Scientist: The target is a relaxase/mobilization nuclease domain-containing protein from Bacilli.

Target sequence: TERGKKPEKRTMSEIKLKEKNEPVWKDEIRFAIDQTMKNKKTRTYNQFCDSLKTFGIHCLNRGKNFTYELINKKKKVRSNKLGKDYEKETILHELDRRDRAYN

Starting minibinder: MKLEDFKPKSKEDFFLYMAMAMAYNAENVPDEKIKKEAKKFLKELEKVKKERKKLGSKKKLKKKVKNLIVRFFEKAGNFSAEDYDFFFKDD

Predicted starting complex, target first:
């Protein structure tokens, strides 16, 4: 499939930050998730949530999508609004792969 | 220093900007250890911002910021580094 079909999506957000009005707080959430997933120690959902909490983000799992909340700004966004790499299915699939490989 | 005063002009500047925003967000977590470490993290990032032109390359800037992120995560997070060498890079 087309993993990373938008590999420059974060790059486009960086460029638009200079030229436009896209809310930066969504990019703050994307950045924190990126750093969390780059940490190979993040292998389970609980570890994912703990890492995000350290970075000031709650991950709420209440249905079809995660809801990511930036704690200090009280801003929430559903995972499907951030891009494929941040969707619940994408995250959980990768964490399951890591957890199975570790064990 | 205020994040709105920082105007990133490159991918590496934006990476630094995002790290500073993350540190600021972490200062607001209801956990005193995280808050204390986030303040230290932000101070180190401010030094990088002031000195970034002296670094000579955009790769060195990103690497320095990444190392600070890893250090903050190790110091403030609930994860131990004892099972991995992922917070230290010899590159």
């Amino acid at each position: 499939t087309e993993r990373g079909k938008k590999p420059e999506k974060r790059t486009m957000s960086e460029i638009k930050l200079k030229e436009k009005n896209e809310p930066v707080w969504k990019d703050e959430i994307r950045f924190a998730i990126d750093q969390t997933m780059k940490n190979k120690k993040t292998r389970t959902y609980n570890q994912f949530c703990d890492s995000l909490k350290t970075f000031g983000i709650h991950c709420l799992n209440r249905g079809k999508n995660f809801t990511y909340e930036l704690i200090n700004k009280k801003k929430k966004v559903r995972s499907n609004k951030l891009g494929k790499d941040y969707e619940k299915e994408t995250i959980l699939h990768e964490l399951d792969r890591r957890d199975r490989a570790y064990n | 220093m205020k994040l709105e005063d920082f105007k990133p002009k490159s991918k590496e500047d934006f990476f630094l900007y995002m790290a500073m925003a993350m540190a600021y967000n972490a200062e607001n977590v209801p956990d005193e250890k995280i808050k204390k470490e986030a303040k230290k993290f932000l101070k180190e990032l401010e030094k990088v911002k002031k000195e970034r032109k002296k670094l000579g390359s955009k790769k060195k800037l990103k690497k320095k910021v990444k190392n600070l992120i890893v250090r903050f995560f190790e110091k403030a997070g609930n994860f131990s580094a004892e099972d991995y060498d992922f917070f230290f890079k010899d590159d």

Colleague: All the structures and outcomes we discuss are computed predictions, not measurements.

Scientist: In the first round, would N28I with A76E outperform the starting design?

Colleague: It is predicted to do far worse. Originally, binder N28 in helix 1 rests against target N72, and A76 in helix 3 grazes target T54. The variant has no reliable bound arrangement, so its contacts can't explain the drop. The start remains the working design.

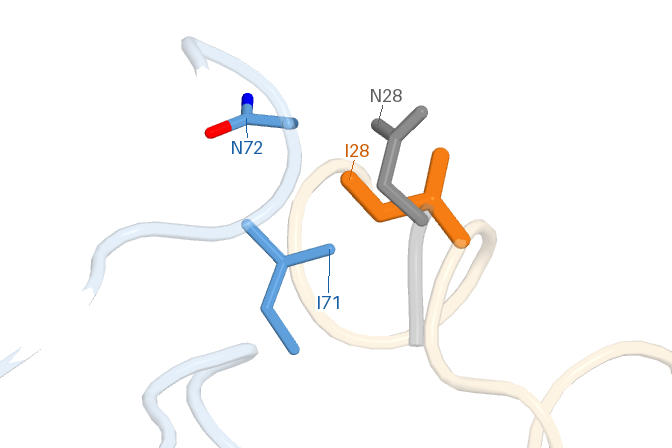
N28I near target I71 and N72, with the old side chain gray, the new one orange and target residues blue. In every panel, a dashed line is a polar contact in that particular model; the text goes by what most predictions agree on, which may be fewer bonds.

Scientist: Do I34N and D83I reduce predicted affinity?

Colleague: Yes, sharply, so both are dropped. Binder I34 in helix 2 skims target T54, while loop residue D83 has no lasting contact. The variant can't be placed with confidence. A polar group at 34 might disturb the binder's own packing, but that is a guess.

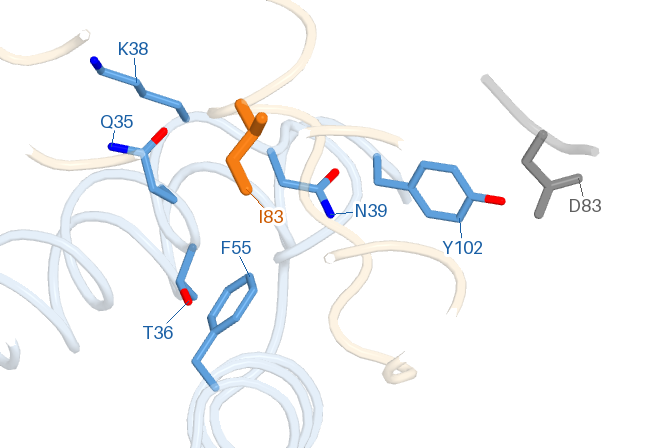
D83I laid onto the earlier pose, near target Q35, K38, N39 and F55.

Scientist: Does the model have I34E with F79H binding more tightly?

Colleague: No, predicted binding is much weaker, again without a dependable complex. Besides putting a charge at 34, this replaces the binder loop phenylalanine that lies against target Q47, D50 and S51. Both polar replacements of I34 fare badly, though neither comes alone. The working design stands.

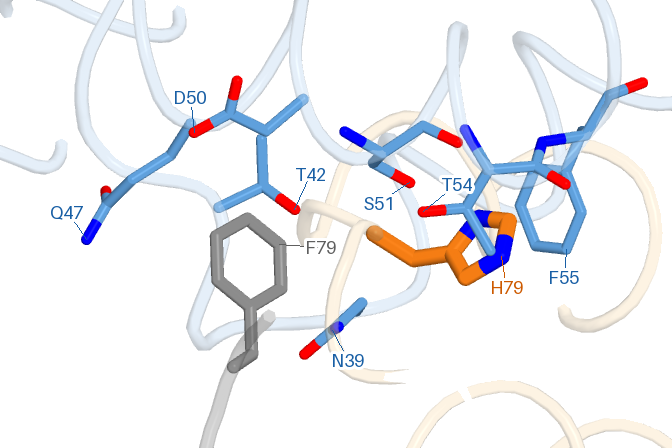
F79H laid onto the earlier pose, near target Q47, D50 and S51.

Scientist: What is the expected outcome of A19M with A21Q?

Colleague: Binding is likely to be severely impaired, so neither stays. Both sit in binder helix 1. M19 keeps alanine's contact with target F31 and reaches F55, but Q21 only brushes target E28, where alanine fits closely. The binder moves: N28 takes over N25's hydrogen bond to target N72, and I69 leaves target F31 and Q35. Despite some new contacts, the added bulk may keep the helix from seating well.

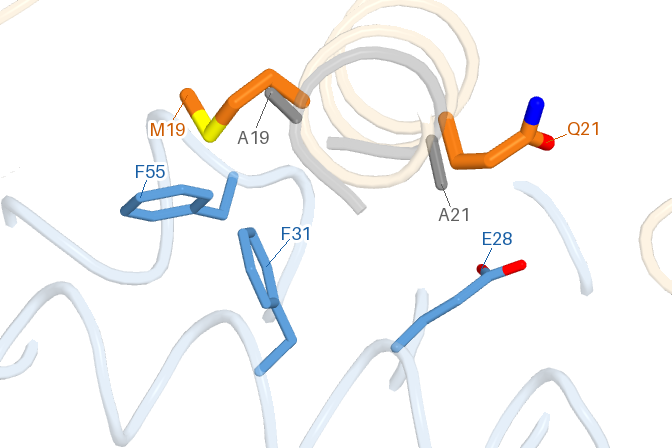
A19M and A21Q with target E28, F31 and F55.

Scientist: Is M22L with N28R predicted to bind more strongly?

Colleague: It appears comparable, so the working design is unchanged. In helix 1, binder L22 covers target F31 and F55 as methionine does, and R28 still meets target N72. The binder settles a little differently, bringing its F14 against target S13. Leucine plausibly supplies the same hydrophobic surface, and asparagine seems dispensable at 28.

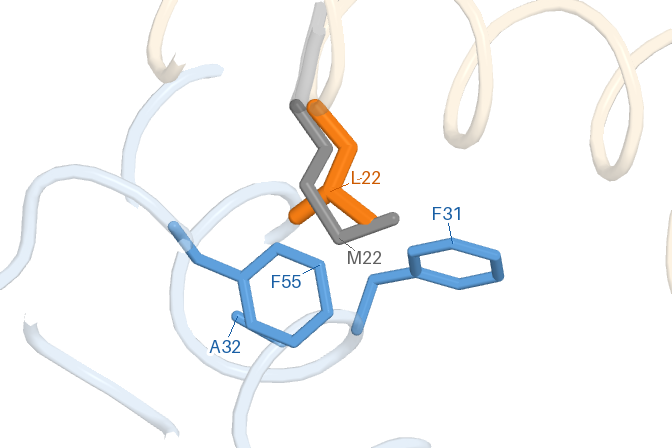
M22L with target F31, A32 and F55.

Scientist: Are F14Y and F88I favorable?

Colleague: Yes, predicted binding improves, and this becomes the working design. Binder F14 in helix 1 touches target L17 and D27. Tyrosine lies along target M12, S13, E14 and L17 and hydrogen-bonds to D27, whose carboxylate suits a hydroxyl donor. As the binder adjusts, its I34 meets target T54 and its F73 meets target Q35. Loop position 88 has no stable contact either way here, so Y14 is the likelier cause, though it isn't isolated.

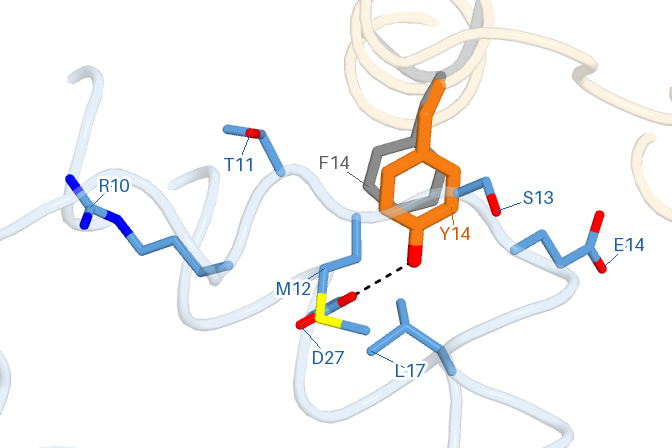
F14Y with target M12, S13, E14, L17 and D27.

Scientist: Would F73Y with F87D outperform that design?

Colleague: It is predicted to, and both edits carry forward. Binder F73 in helix 3 lies against target Q35 and F55. Tyrosine keeps F55 and hydrogen-bonds to target N39 and S51, apparently suiting a spot where an aromatic patch meets polar groups. Loop position 87 stays clear of the target. In the adjusted complex, binder M22 reaches target Q35, F79 meets target N39, and D83 forms a backbone hydrogen bond with target K40, while Y14 leaves target M12.

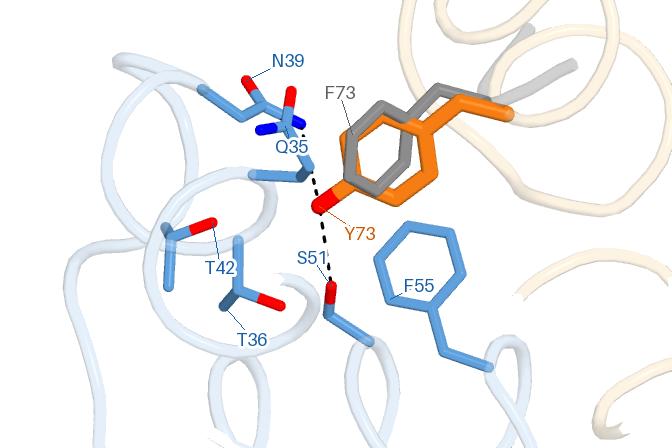
F73Y with target Q35, N39, S51 and F55.

Scientist: Do Y73L and Y84F lower predicted affinity?

Colleague: Yes, it seems to fall, so the tyrosines stay. Binder L73 retains only target F55, giving up the bonds to N39 and S51. In the binder's final loop, Y84 hydrogen-bonds to target Q35 and leans on K38, whereas F84 rests on N39 instead. Binder I88, which in the working design touches target K38, also comes away. Losing the hydroxyls probably matters, but their shares can't be separated.

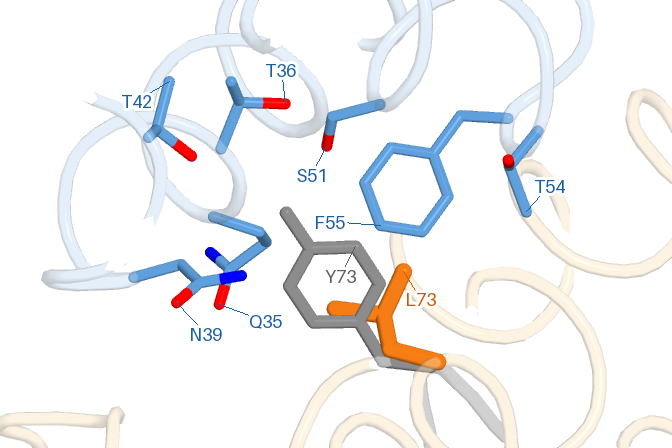
Y73L with target N39, S51 and F55.

Scientist: Should we expect tighter binding from M22I with I69L?

Colleague: No, it is modelled as weaker, and both are set aside. Binder I22 keeps target F31, A32 and F55 but misses Q35, which methionine reaches. L69 in helix 3 meets target F31 and Q35 just as isoleucine does. Elsewhere, binder Y14, I34 and I88 lose some packing. Since leucine is tolerated at 22 earlier, isoleucine's branch near the backbone may fit poorly, though I69L could also be responsible.

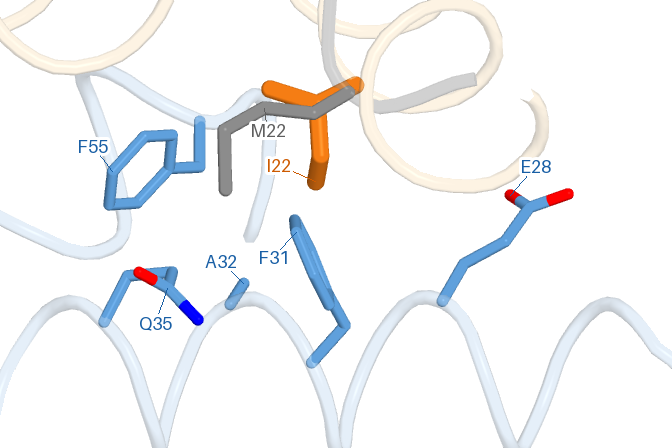
M22I with target F31, A32, Q35 and F55.

Scientist: What is the forecast for M18L with F86S?

Colleague: Binding is likely comparable, so neither is adopted. Binder L18 in helix 1 sits against target D27, E28 and F31, like methionine, presumably because the two are similar in size and greasiness. Loop position 86 makes no consistent target contact with either side chain.

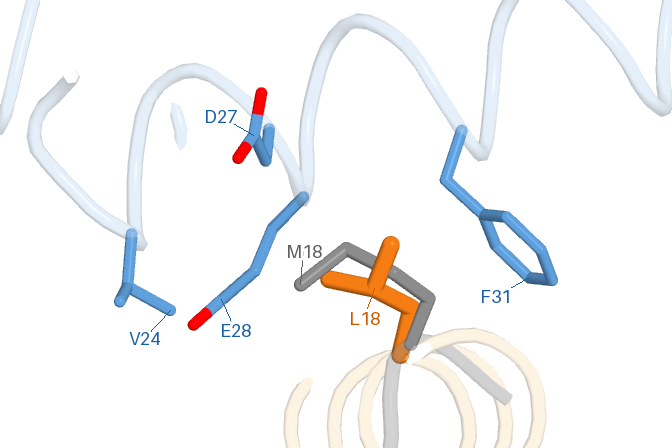
M18L with target V24, D27, E28 and F31.

Scientist: Is M18L with E32K predicted to bind more strongly?

Colleague: It too appears comparable, leaving the working design in place. L18 keeps the same target neighbors, and binder position 32 in helix 2 has no regular partner with either charge. Similar results in different pairings suggest that leucine is an even trade at 18.

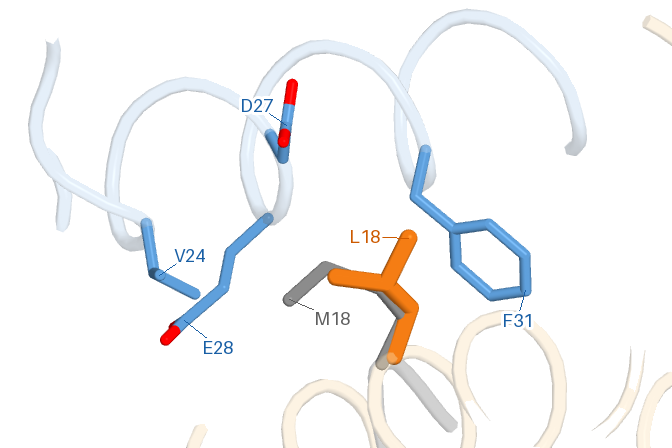
M18L, from the E32K variant, with target V24, D27, E28 and F31.

Scientist: Would Y14T with D90F be a favorable change?

Colleague: No, it is predicted to be strongly unfavorable and is discarded. Binder T14 touches target M12 but loses tyrosine's contact with S13 and its hydrogen bond to D27. Near the binder's C-terminus, D90 only grazes target K38, while F90 lies against Q35 and K38. The binder repositions, with M18 reaching target I15. Threonine has a hydroxyl but is probably too short to deliver it to D27, and the new tail contacts don't rescue the pair.

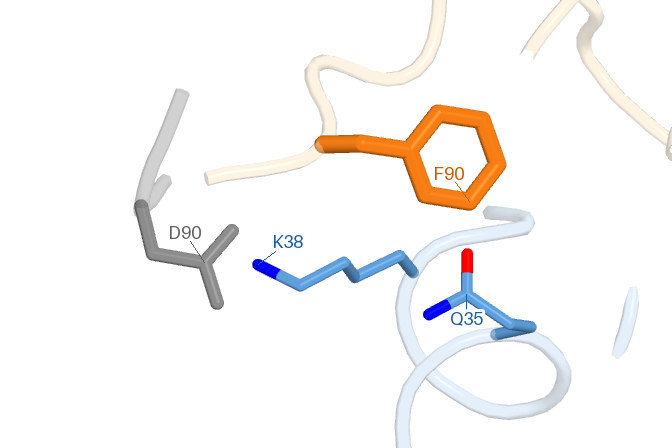
D90F near target Q35 and K38, with the old binder laid onto the new pose.

Scientist: Would F79I with E82D beat the working design?

Colleague: The two are predicted to tie, so nothing changes. Both edits are in the binder's final loop. F79 now rests on target N39 and K41, whereas isoleucine just skims N39 in a shifted complex. Position 82 has no persistent contact either way. The ring looks dispensable here, so its loss alone may not explain the earlier drop with I34E and F79H.

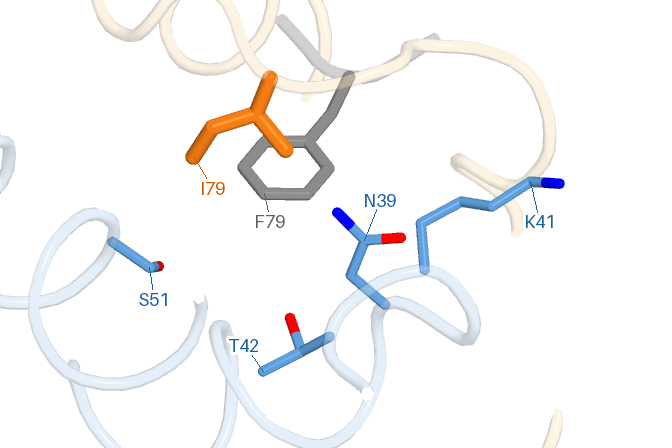
F79I with target N39, K41, T42 and S51.

Scientist: Do M18A and V29K reduce the computed affinity?

Colleague: Yes, it seems to fall steeply, and both are dropped. Binder M18 spans target D27, E28 and F31, while V29, in the loop after helix 1, lightly touches target K53, T54 and G56. No trustworthy complex emerges. Alanine may leave a gap that leucine fills, or the new lysine may repel target K53.

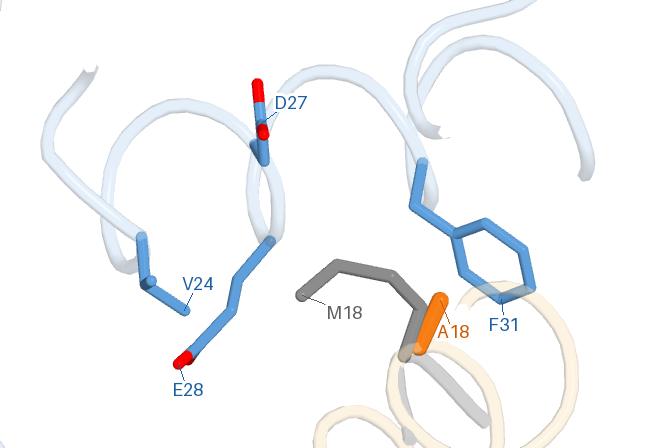
M18A laid onto the earlier pose, near target V24, D27, E28 and F31.

Scientist: Is A26L with Y84Q modelled as binding more tightly?

Colleague: No, predicted binding is weaker, so we keep the working design. Binder A26 in helix 1 grazes target T54 and F55, and leucine presses on F55. Q84 hydrogen-bonds to target N39, abandoning tyrosine's partners Q35 and K38. The binder moves, with I69 gaining target F55, but M22 losing target A32 and Q35 and N28 losing target N72. Leucine may wedge the helix away, and a substitute hydrogen bond at 84 may not replace tyrosine's fit.

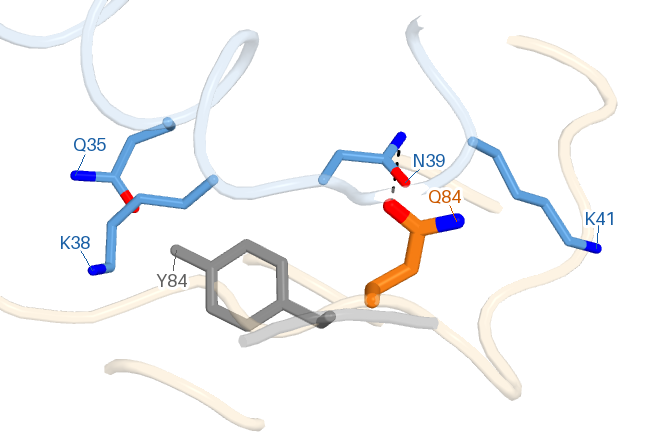
Y84Q with target Q35, K38, N39 and K41.

Scientist: What do the predictions say of N25D with D83E?

Colleague: Binding is likely impaired, and neither is kept. Binder N25 in helix 1 hydrogen-bonds to target E28 and touches L70. Aspartate gains a hydrogen bond to target N72 and a salt bridge with K73, but puts its negative charge beside E28. In the loop, binder D83 has a salt bridge with target K41 as well as its backbone bond to K40. The longer E83 loses both, merely brushing K41 and R43. Repulsion and a loosened loop could each contribute.

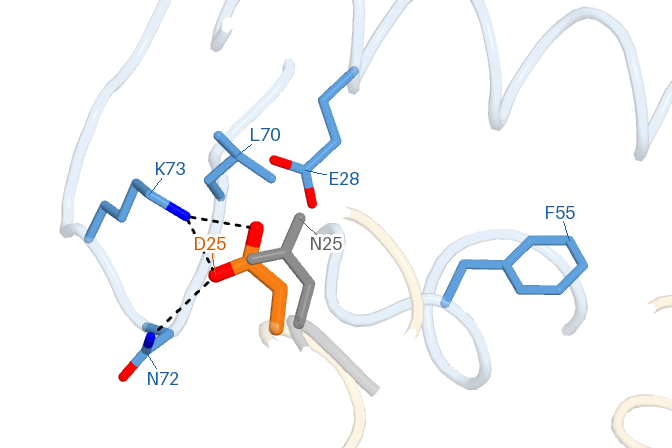
N25D with target E28, L70, N72 and K73.

Scientist: Is F72Y with D83E predicted to bind more strongly?

Colleague: No, it appears to bind more weakly, so it isn't adopted. Binder F72 in helix 3 lies against target T54 and F55. Tyrosine keeps F55 and trades the packing against T54 for a hydrogen bond to its backbone. E83 again loses the bonds to target K40 and K41, and binder Y84 slides from target Q35 and K38 to N39. The repeated loss points toward D83E, though it never appears alone.

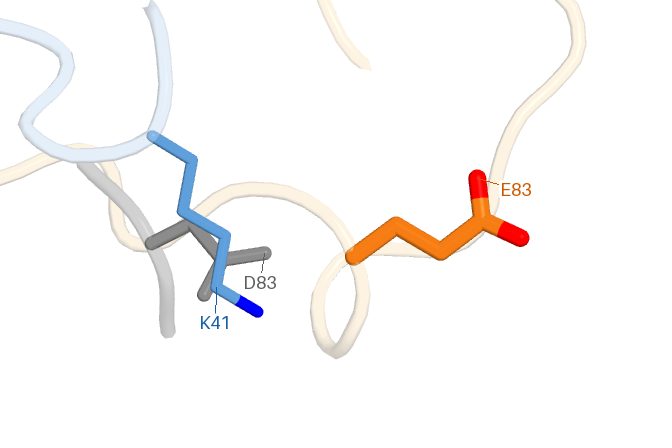
D83E near target K41, with the old binder laid onto the new pose.

Scientist: Which design comes out best overall?

Colleague: The one carrying F14Y, F88I, F73Y and F87D. It is predicted to bind better than the start, with a confidently modelled interface.

Final sequence: MKLEDFKPKSKEDYFLYMAMAMAYNAENVPDEKIKKEAKKFLKELEKVKKERKKLGSKKKLKKKVKNLIVRFYEKAGNFSAEDYDFDIKDD

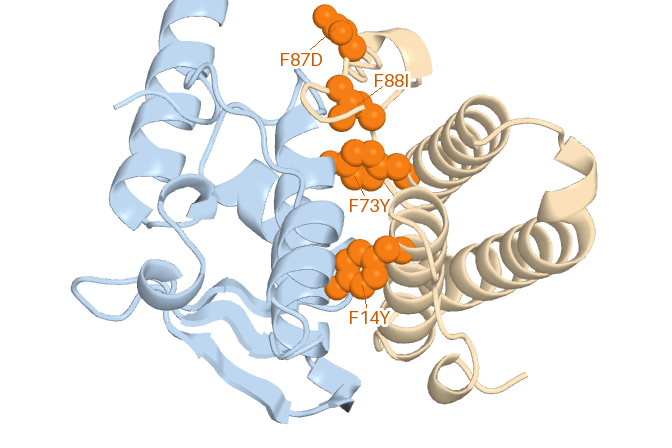
The final complex, with the target pale blue, the binder pale orange and side chains that differ from the start as orange spheres.

Scientist: What does this target want from a binder?

Colleague: The predictions favor hydrophobic cover for target F31 and F55, supplied by binder F15, M18, A19, M22, I69, F72 and Y73, with I34 against neighboring target T54. Methionine or leucine suits 18 and 22, and alanine seems to suit 19, 21 and 26.

Around that core, they favor well-placed polar groups: binder Y14 for target D27, Y73 for N39 and S51, Y84 for Q35, neutral N25 for E28, and the short acidic D83 for K41.

Because the edits come in pairs, the cautions are inferences. The predictions argue against small residues at binder 14 or 18, added bulk at 19, 21 or 26, polar residues at 34, a negative charge beside target E28, a longer acid at 83, and replacing the tyrosines at 73 and 84.